# Tuning a minibinder against a bacterial nucleotidyltransferase domain-containing protein

Target, a bacterial nucleotidyltransferase domain-containing protein: MDDTYIYSLAEEIKRKFNPEKIILFGSYAYGTPGEDSDIDLLVIMDTDLSVKEQAFLIRRELNSSIPIDILVKTPGEIEERFKLGDFFIKKIIEKGIVL

Starting design, a minibinder of 94 residues: MSVVEIVERNVREERDEMLEAIAEGRPYVADFILRELHKQFLALADDVTDPADKRVLRRAARRLRRIREAVLAGREDRELLERDLEAVVREARR

Modelled complex:
């Protein structure tokens, strides 16, 4: 998987959902992804749906044959978790690749 | 906070929502939560240096993956999922 495909997924999400930010995390951002590794994307956006329902909608709309995990968090939720020292959120913000 | 306490807190914080999702026939909601927890524990396992801590986190992640498989196969109900999630917490203490 090359970076061109990952950026194209991010552009599709931007066009369809207008998020505040998309951050690549996980093995594609931090390590050496294997052939079967998931692409992990944090999508930061406001939504009238629950963040879990929003993530499901984004994943279904992409209709990708490649394993993609979508995590949705609101900007307020990100700010709150970062201030609380949430190790998972902090790693994504500090080490992830903004797309 | 110890890695055992992190496993306990993170699983229990999401427990009721997962149980309600299964009881309501919405396994995709439980699946999304289980995937996030799985990724959280693997990410932390990569960052900690103590091998015992890595083993606790990786064992919890493997158990969560098995629970996820059961959820997606329709093999979990509210009572079984509650028991499986408590087993994750209990095994982290060992």
């Amino acid at each position: 998987m090359d970076d061109t495909y990952i950026y194209s997924l991010a552009e599709e999400i931007k066009r369809k959902f207008n998020p505040e930010k998309i951050i690549l995390f996980g093995s594609y951002a931090y390590g050496t992804p294997g052939e079967d590794s998931d692409i992990d994307l944090l999508v930061i956006m406001d939504t009238d749906l629950s963040v879990k329902e929003q993530a499901f909608l984004i994943r279904r709309e992409l209709n990708s044959s490649i394993p993609i995990d979508i995590l949705v968090k609101t900007p307020g939720e990100i700010e709150e978790r970062f201030k609380l020292g949430d190790f998972f959120i902090k790693k994504i913000i500090e080490k992830g690749i903004v797309l | 906070m110890s890695v055992v306490e992190i496993v306990e807190r993170n699983v229990r914080e999401e427990r009721d929502e997962m149980l309600e999702a299964i009881a309501e026939g919405r396994p995709y909601v439980a699946d999304f939560i289980l995937r996030e927890l799985h990724k959280q524990f693997l990410a932390l396992a990569d960052d900690v240096t103590d091998p015992a801590d890595k083993r606790v986190l990786r064992r919890a992640a493997r158990r969560l993956r098995r629970i996820r498989e059961a959820v997606l196969a329709g093999r979990e109900d509210r009572e079984l999922l509650e028991r499986d999630l408590e087993a994750v917490v209990r095994e982290a203490r060992r």

The site on the target mixes charged and hydrophobic surfaces. Lys52, Glu53, Ala55 and Phe56 lie along a helix. Asp38 in a loop joins Asp40 and Asp69 in strands to form an acidic cluster, with Leu71 and Lys73 further along from Asp69. Another helical region presents Arg81, Phe87, Phe88 and Lys91. The binder faces this site mainly with its second helix, helped by its first.

The structures here are modeled, so read every effect on binding as a prediction and not a measurement. Each round makes one change to the incumbent, the best design so far, and is judged against it.

## Round 1: Asn10 to Lys

What happens when Asn10, in the binder's first helix, becomes Lys?

Predicted affinity is essentially unchanged, and Asn stays. Asn10 only grazes the target's Phe87. Lys forms a salt bridge with the target's Asp86 but also comes near its positively charged Arg81, so attraction and repulsion may roughly cancel.

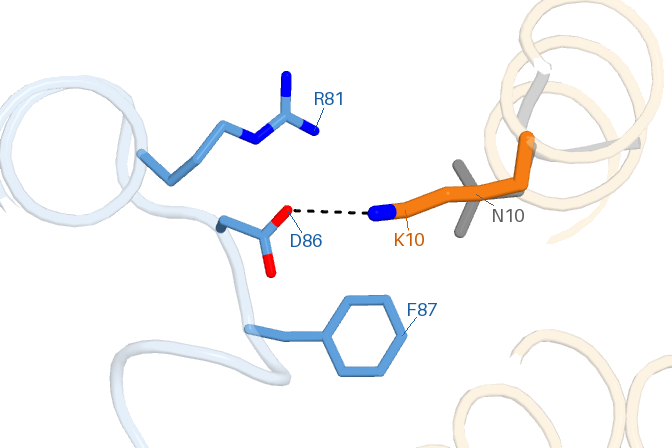
Asn10 to Lys, with the old side chain in gray, the new one in orange, and target residues Arg81, Asp86 and Phe87 in blue. Here and below, any dashes link polar atoms that lie close in one sampled model; the discussion ignores those that don't recur across predictions.

## Round 2: Lys39 to Arg

How does the binder fare with Arg in place of Lys39 in its second helix?

It scores far below the incumbent, and the change is dropped. Lys39 makes salt bridges with the target's Asp38, Asp40 and Asp69 and rests against its Phe88. With Arg, the binder has no reliably modeled position on the target. The charge is preserved, which suggests that the broad, flat end of Arg suits this cluster less well than the compact amino group of Lys.

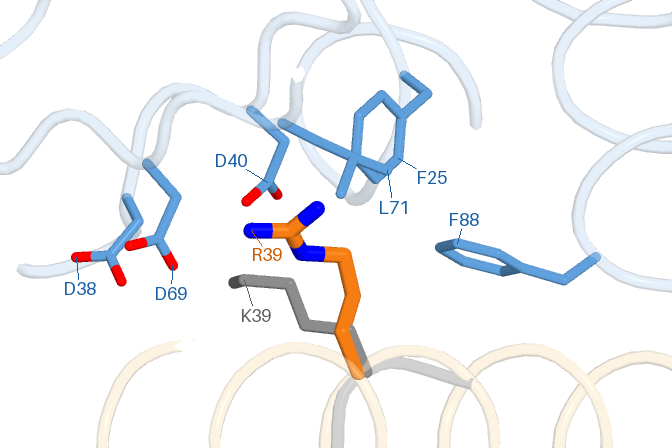
Lys39 to Arg, overlaid on the earlier design's pose, with target residues including Asp38, Asp40, Asp69 and Phe88.

## Round 3: Glu17 to Asp

What follows from shortening Glu17, in the binder's first helix, to Asp?

Predicted affinity decreases sharply, so Glu is retained. Glu17 forms a salt bridge with the target's Lys52, whereas the variant yields no trustworthy complex to inspect. Asp carries the same charge on a side chain one carbon shorter, so it may fail to reach the lysine. It is also generally less suited to helices.

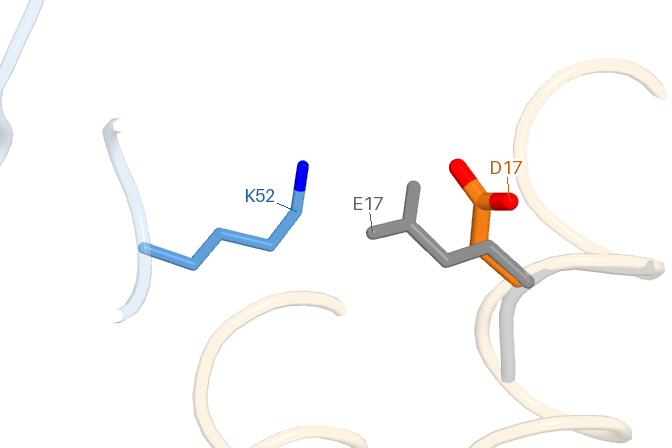
Glu17 to Asp, superimposed on the earlier design's pose, beside the target's Lys52.

## Round 4: Glu36 to Gln

In the binder's second helix, what is the effect of changing Glu36 to Gln?

The change is computed to be strongly unfavorable and is set aside. Glu36 lies against the target's Leu71 and pairs with its Lys73. With Gln, the binder's placement becomes uncertain. Because Gln has nearly the same shape but is neutral, the missing negative charge is the likely cause.

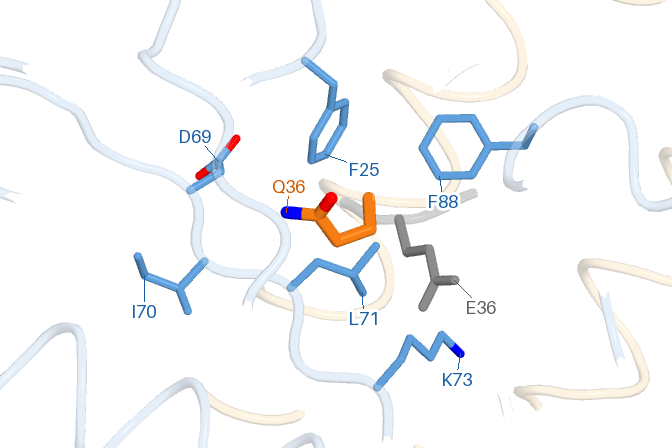
Glu36 to Gln, among target residues including Asp69, Leu71, Lys73 and Phe88.

## Round 5: Glu17 to Gly

What if the binder's Glu17 becomes Gly?

This variant is predicted to bind far more weakly, and the starting design remains the incumbent. Gly has no side chain to pair with the target's Lys52, it can loosen a helix, and no dependable bound arrangement emerges. Taken with the Asp result, this suggests that position 17 needs an acid with the reach and helical preference of Glu.

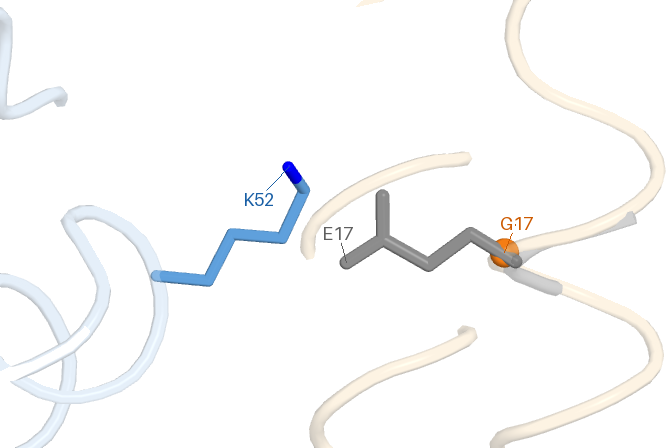
Glu17 to Gly, placed on the earlier design's pose, with the target's Lys52.

## Round 6: Ala43 to Ser

How does the design respond when Ala43, in the binder's second helix, becomes Ser?

Predicted affinity increases, and the variant becomes the incumbent. Ala43 sits against the target's Phe88. Ser keeps that contact and adds a hydrogen bond to the target's Lys91. Its hydroxyl seems small enough to gain a polar partner without crowding the aromatic ring.

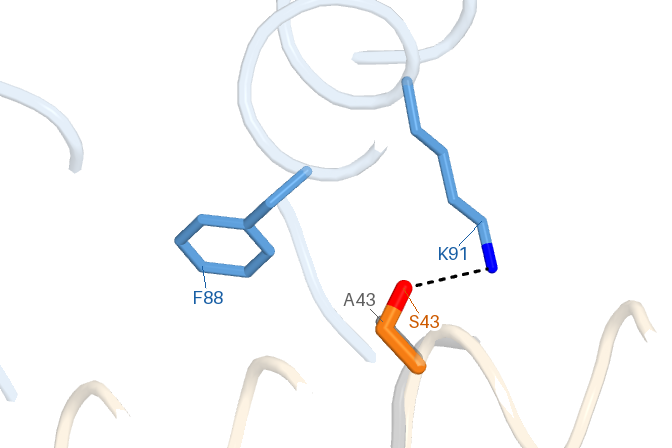
Ala43 to Ser, next to the target's Phe88 and Lys91.

## Round 7: Ile33 to Ser

With Ser43 in place, what does changing Ile33 to Ser do in the same binder helix?

The new design scores above the incumbent, so Ser33 is carried forward. Ile33 presses against the target's Lys52, which Ser only brushes. Meanwhile the binder's Glu14 gains a salt bridge with Lys52, so removing a bulky hydrophobic group may give that lysine better access to a charged partner.

Other contacts shift too. The binder's Phe32 leaves the target's Leu71 in favor of Phe56, and the binder's Arg35 approaches the like charge of the target's Arg59. The gain therefore cannot be assigned to the new salt bridge alone.

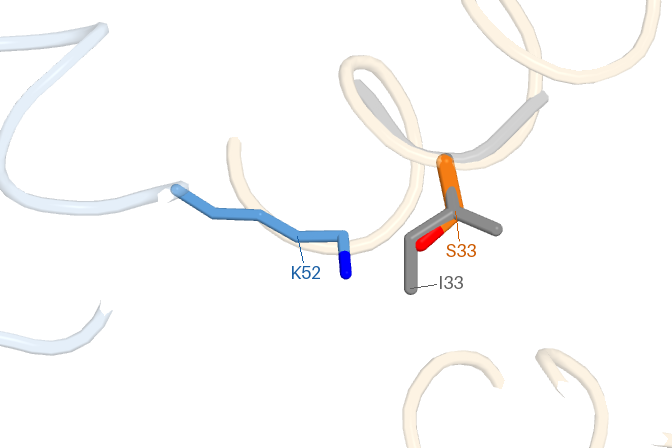
Ile33 to Ser, alongside the target's Lys52.

## Round 8: Leu44 to Tyr

What comes of changing Leu44, in the binder's second helix, to Tyr?

The change is expected to reduce affinity and is not kept. Both side chains lie against the target's Phe87, and Tyr finds no new partner. The binder's Arg35 also moves away from the target's Arg59, which should if anything help, so the contacts do not explain the decline.

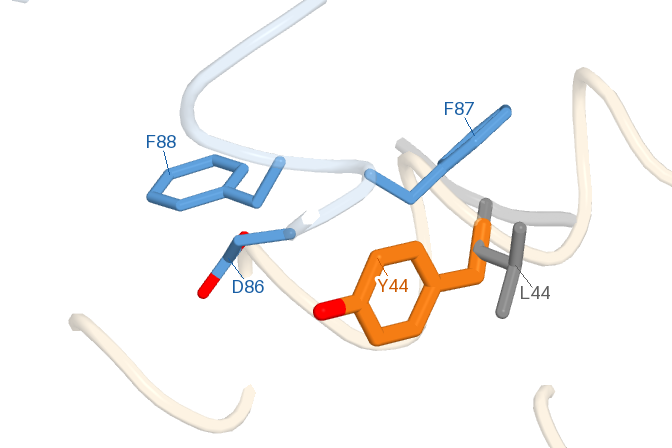
Leu44 to Tyr, with the target's Asp86, Phe87 and Phe88.

## Round 9: Lys39 to Arg

Now that the binder carries Ser33 and Ser43, how does Lys39 to Arg turn out?

It again scores far below the incumbent, and Lys stays. This time the complex can be inspected, and Arg has the same partners as Lys: salt bridges to the target's Asp38, Asp40 and Asp69, and packing against its Phe88. These contacts leave the loss unexplained, though a poorer geometric fit for the larger charged group is plausible.

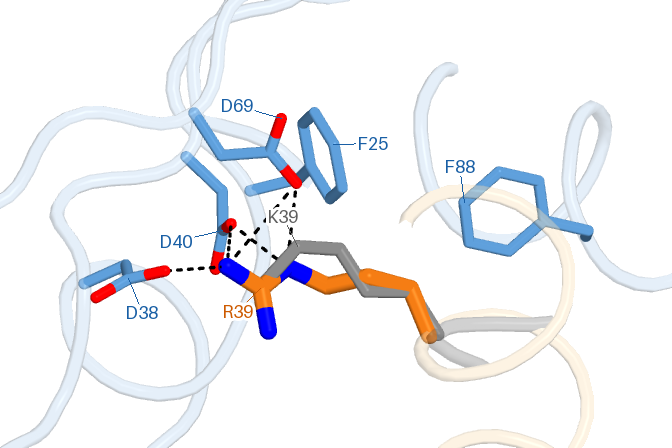
Lys39 to Arg, amid the target's Phe25, Asp38, Asp40, Asp69 and Phe88.

## Round 10: Lys39 to His

Where does the design stand if the binder's Lys39 becomes His?

It is predicted to bind much more weakly and is discarded. His touches the target's Phe25 and Phe88 and forms hydrogen bonds to its Asp40 and Asp69, but the salt bridges made by Lys are gone. His is shorter and mostly uncharged at neutral pH, and its hydrogen bonds appear to be a poor substitute for a full charge among these acids.

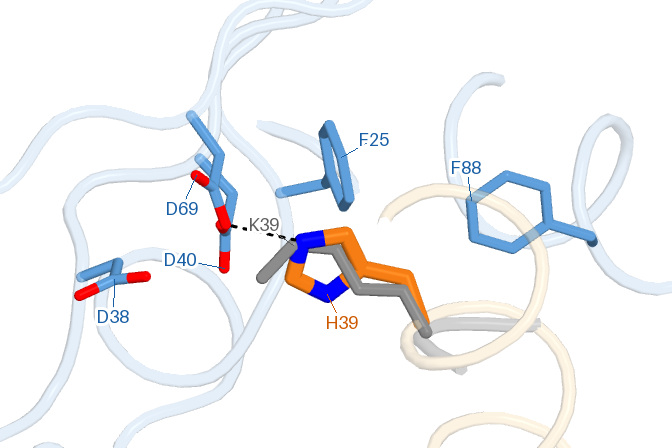
Lys39 to His, with the target's Phe25, Asp38, Asp40, Asp69 and Phe88.

## Round 11: Lys39 to Phe

And what is the result of changing the binder's Lys39 to Phe?

Predicted affinity decreases steeply, leaving the incumbent in place. Phe cannot form the salt bridges that Lys makes with the target's acidic cluster, and the variant settles into no convincing complex. A nonpolar ring would probably cover those acids without compensating their charge. Together, Arg, His and Phe suggest that both the charge and the slender shape of Lys matter.

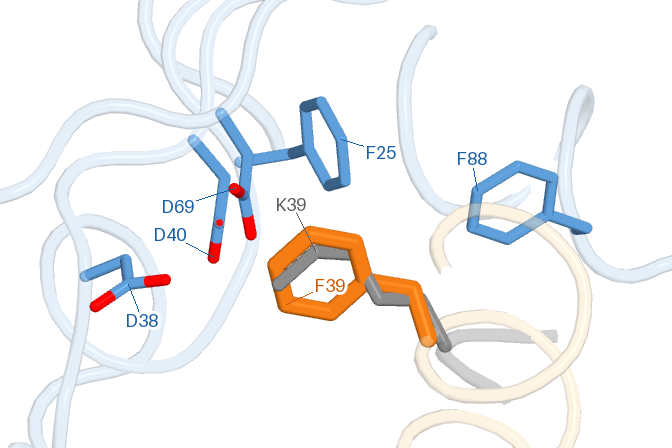
Lys39 to Phe, shown with the target's Phe25, Asp38, Asp40, Asp69 and Phe88.

## Round 12: Ser43 to Asp

How does Asp compare with Ser at position 43 of the binder's second helix?

Ser43 to Asp is computed to be unfavorable, so Ser remains. In this comparison Ser makes only light contact with the target's Phe88 and Lys91. Asp leans against Lys91 and forms a salt bridge with it, but the binder's Lys39 loses its packing against Phe88. Disturbing that sensitive lysine may cost more than the new pairing returns.

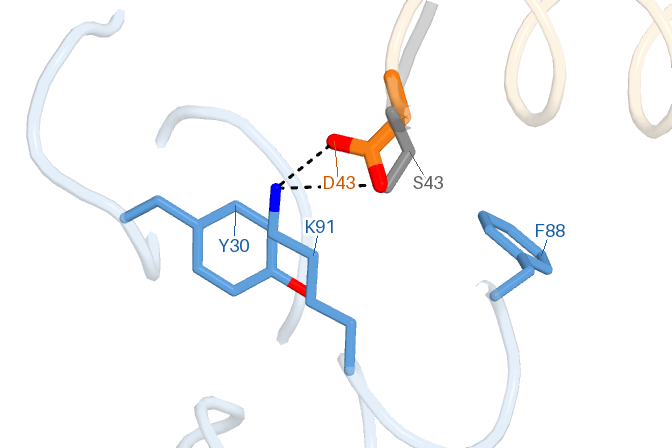
Ser43 to Asp, near the target's Tyr30, Phe88 and Lys91.

## Round 13: Glu13 to Pro

What happens when Glu13, in the binder's first helix, becomes Pro?

The variant scores below the incumbent and is left behind. Glu13 makes a salt bridge with the target's Arg81, while Pro has no lasting contact with the target. Pro also lacks the backbone hydrogen that helices use for hydrogen bonding, so the lost pairing, a distorted helix or both could be responsible.

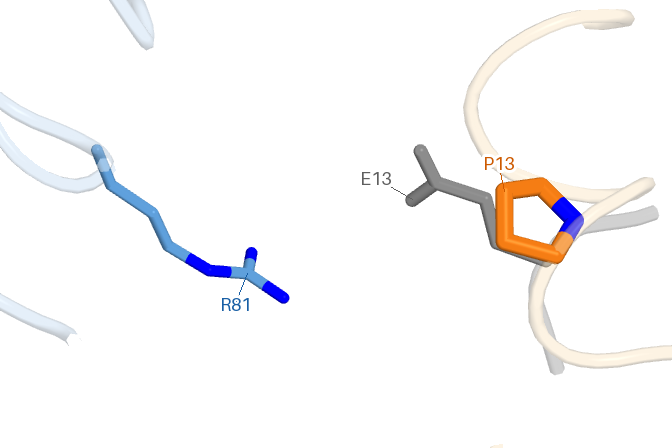
Glu13 to Pro, with the target's Arg81.

## Round 14: Val29 to Ile

What is the effect of enlarging Val29, in the binder's second helix, to Ile?

The design is predicted to bind more tightly, and Ile29 joins both serines in the incumbent. Val only skims the target's Lys52, whereas Ile nestles against both Lys52 and Glu53. Charged side chains have hydrocarbon stems, and the extra carbon probably fills space beside them. The binder's Arg35 also draws away from the target's Arg59, which may ease some repulsion.

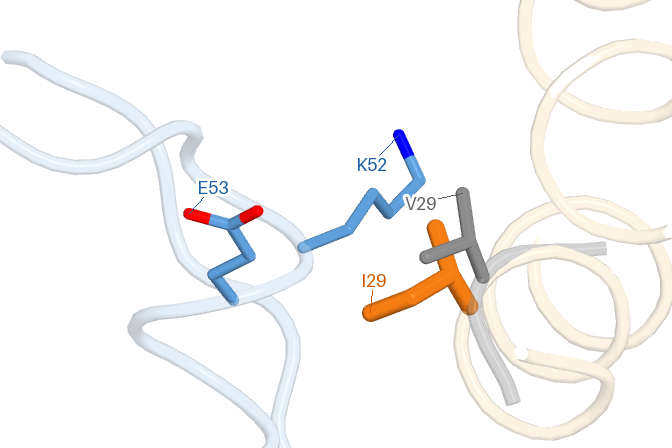
Val29 to Ile, beside the target's Lys52 and Glu53.

## Round 15: Leu44 to Tyr

With Ile29 now present, how does the binder respond to Leu44 to Tyr?

Predicted affinity decreases again, and Leu is kept. Either residue contacts the target's Phe87, but with Tyr the binder's Ser43 loses its hydrogen bond to the target's Lys91. That loss does not appear in round 8, so it cannot account for both results. The larger, more rigid ring may simply fit less well beside Phe87.

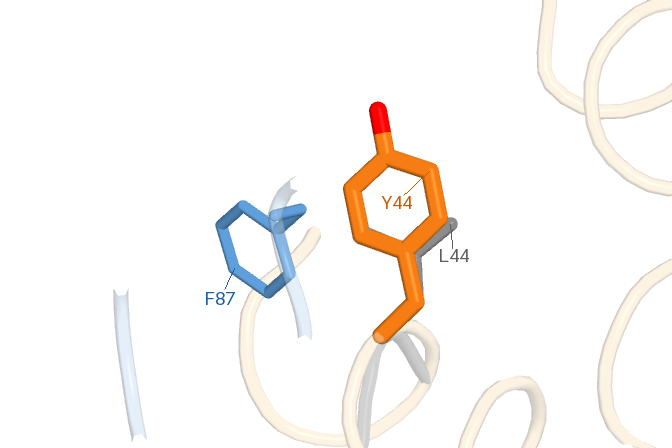
Leu44 to Tyr, next to the target's Phe87.

## Round 16: Arg94 to Gln

What does changing Arg94 to Gln do in the loop at the binder's C-terminus?

The variant scores about level with the incumbent, which keeps Arg. Neither side chain has a persistent contact with the target, consistent with a neutral result. The binder's Arg35 moves back toward the target's Arg59 without an evident penalty.

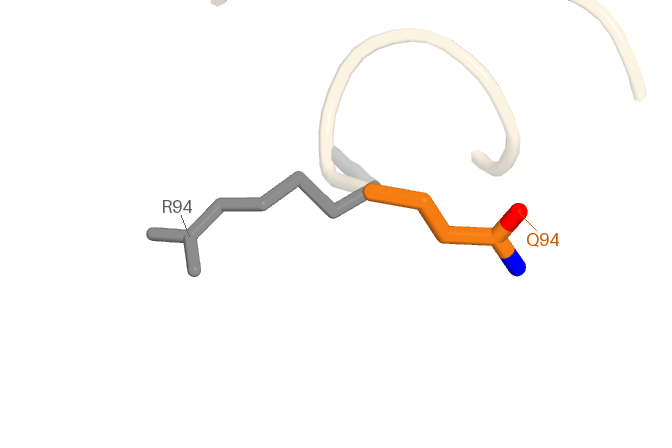
Arg94 to Gln, with no target residue close enough to be drawn.

## The resulting design

The best design overall is the one from round 14. It combines Val29 to Ile, Ile33 to Ser and Ala43 to Ser, is predicted to bind far more tightly than the starting design, and has a confidently modeled interface.

Final sequence: MSVVEIVERNVREERDEMLEAIAEGRPYIADFSLRELHKQFLSLADDVTDPADKRVLRRAARRLRRIREAVLAGREDRELLERDLEAVVREARR

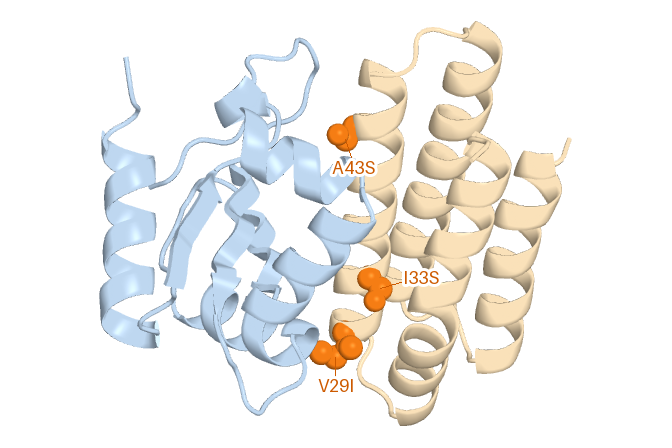
The whole final complex, with the target in pale blue, the binder in pale orange, and the side chains that differ from the start as orange spheres.

## What this target wants from a binder

The predictions favor precisely placed charges above all: the binder's Lys39 at the target's Asp40 and Asp69, its Glu17 at Lys52, and its Glu36 at Lys73 and, in the final model, Lys52. The binder's Glu13, paired with the target's Arg81, is also preferred over Pro.

Around these anchors, the predictions favor side chains sized to their surroundings. Near the target's Lys52, that means hydrophobic Ile at binder position 29 and small, polar Ser at 33. It also means Ser at 43, between the target's Phe88 and Lys91, and Leu at 44 against its Phe87. The binder's Ile6, Tyr28, Phe32 and Gln40 add packing, and its Glu14, Arg26, Arg35 and Asp47 add salt bridges, although no round tests them directly.

The predictions most strongly disfavor shortening Glu17, neutralizing Glu36, or replacing Lys39, even with Arg. They also disfavor Pro at 13, Asp at 43 and Tyr at 44. On this surface, keeping a charge or adding a salt bridge does not ensure better predicted binding, and the favored side chains appear to match the site in reach and shape as well.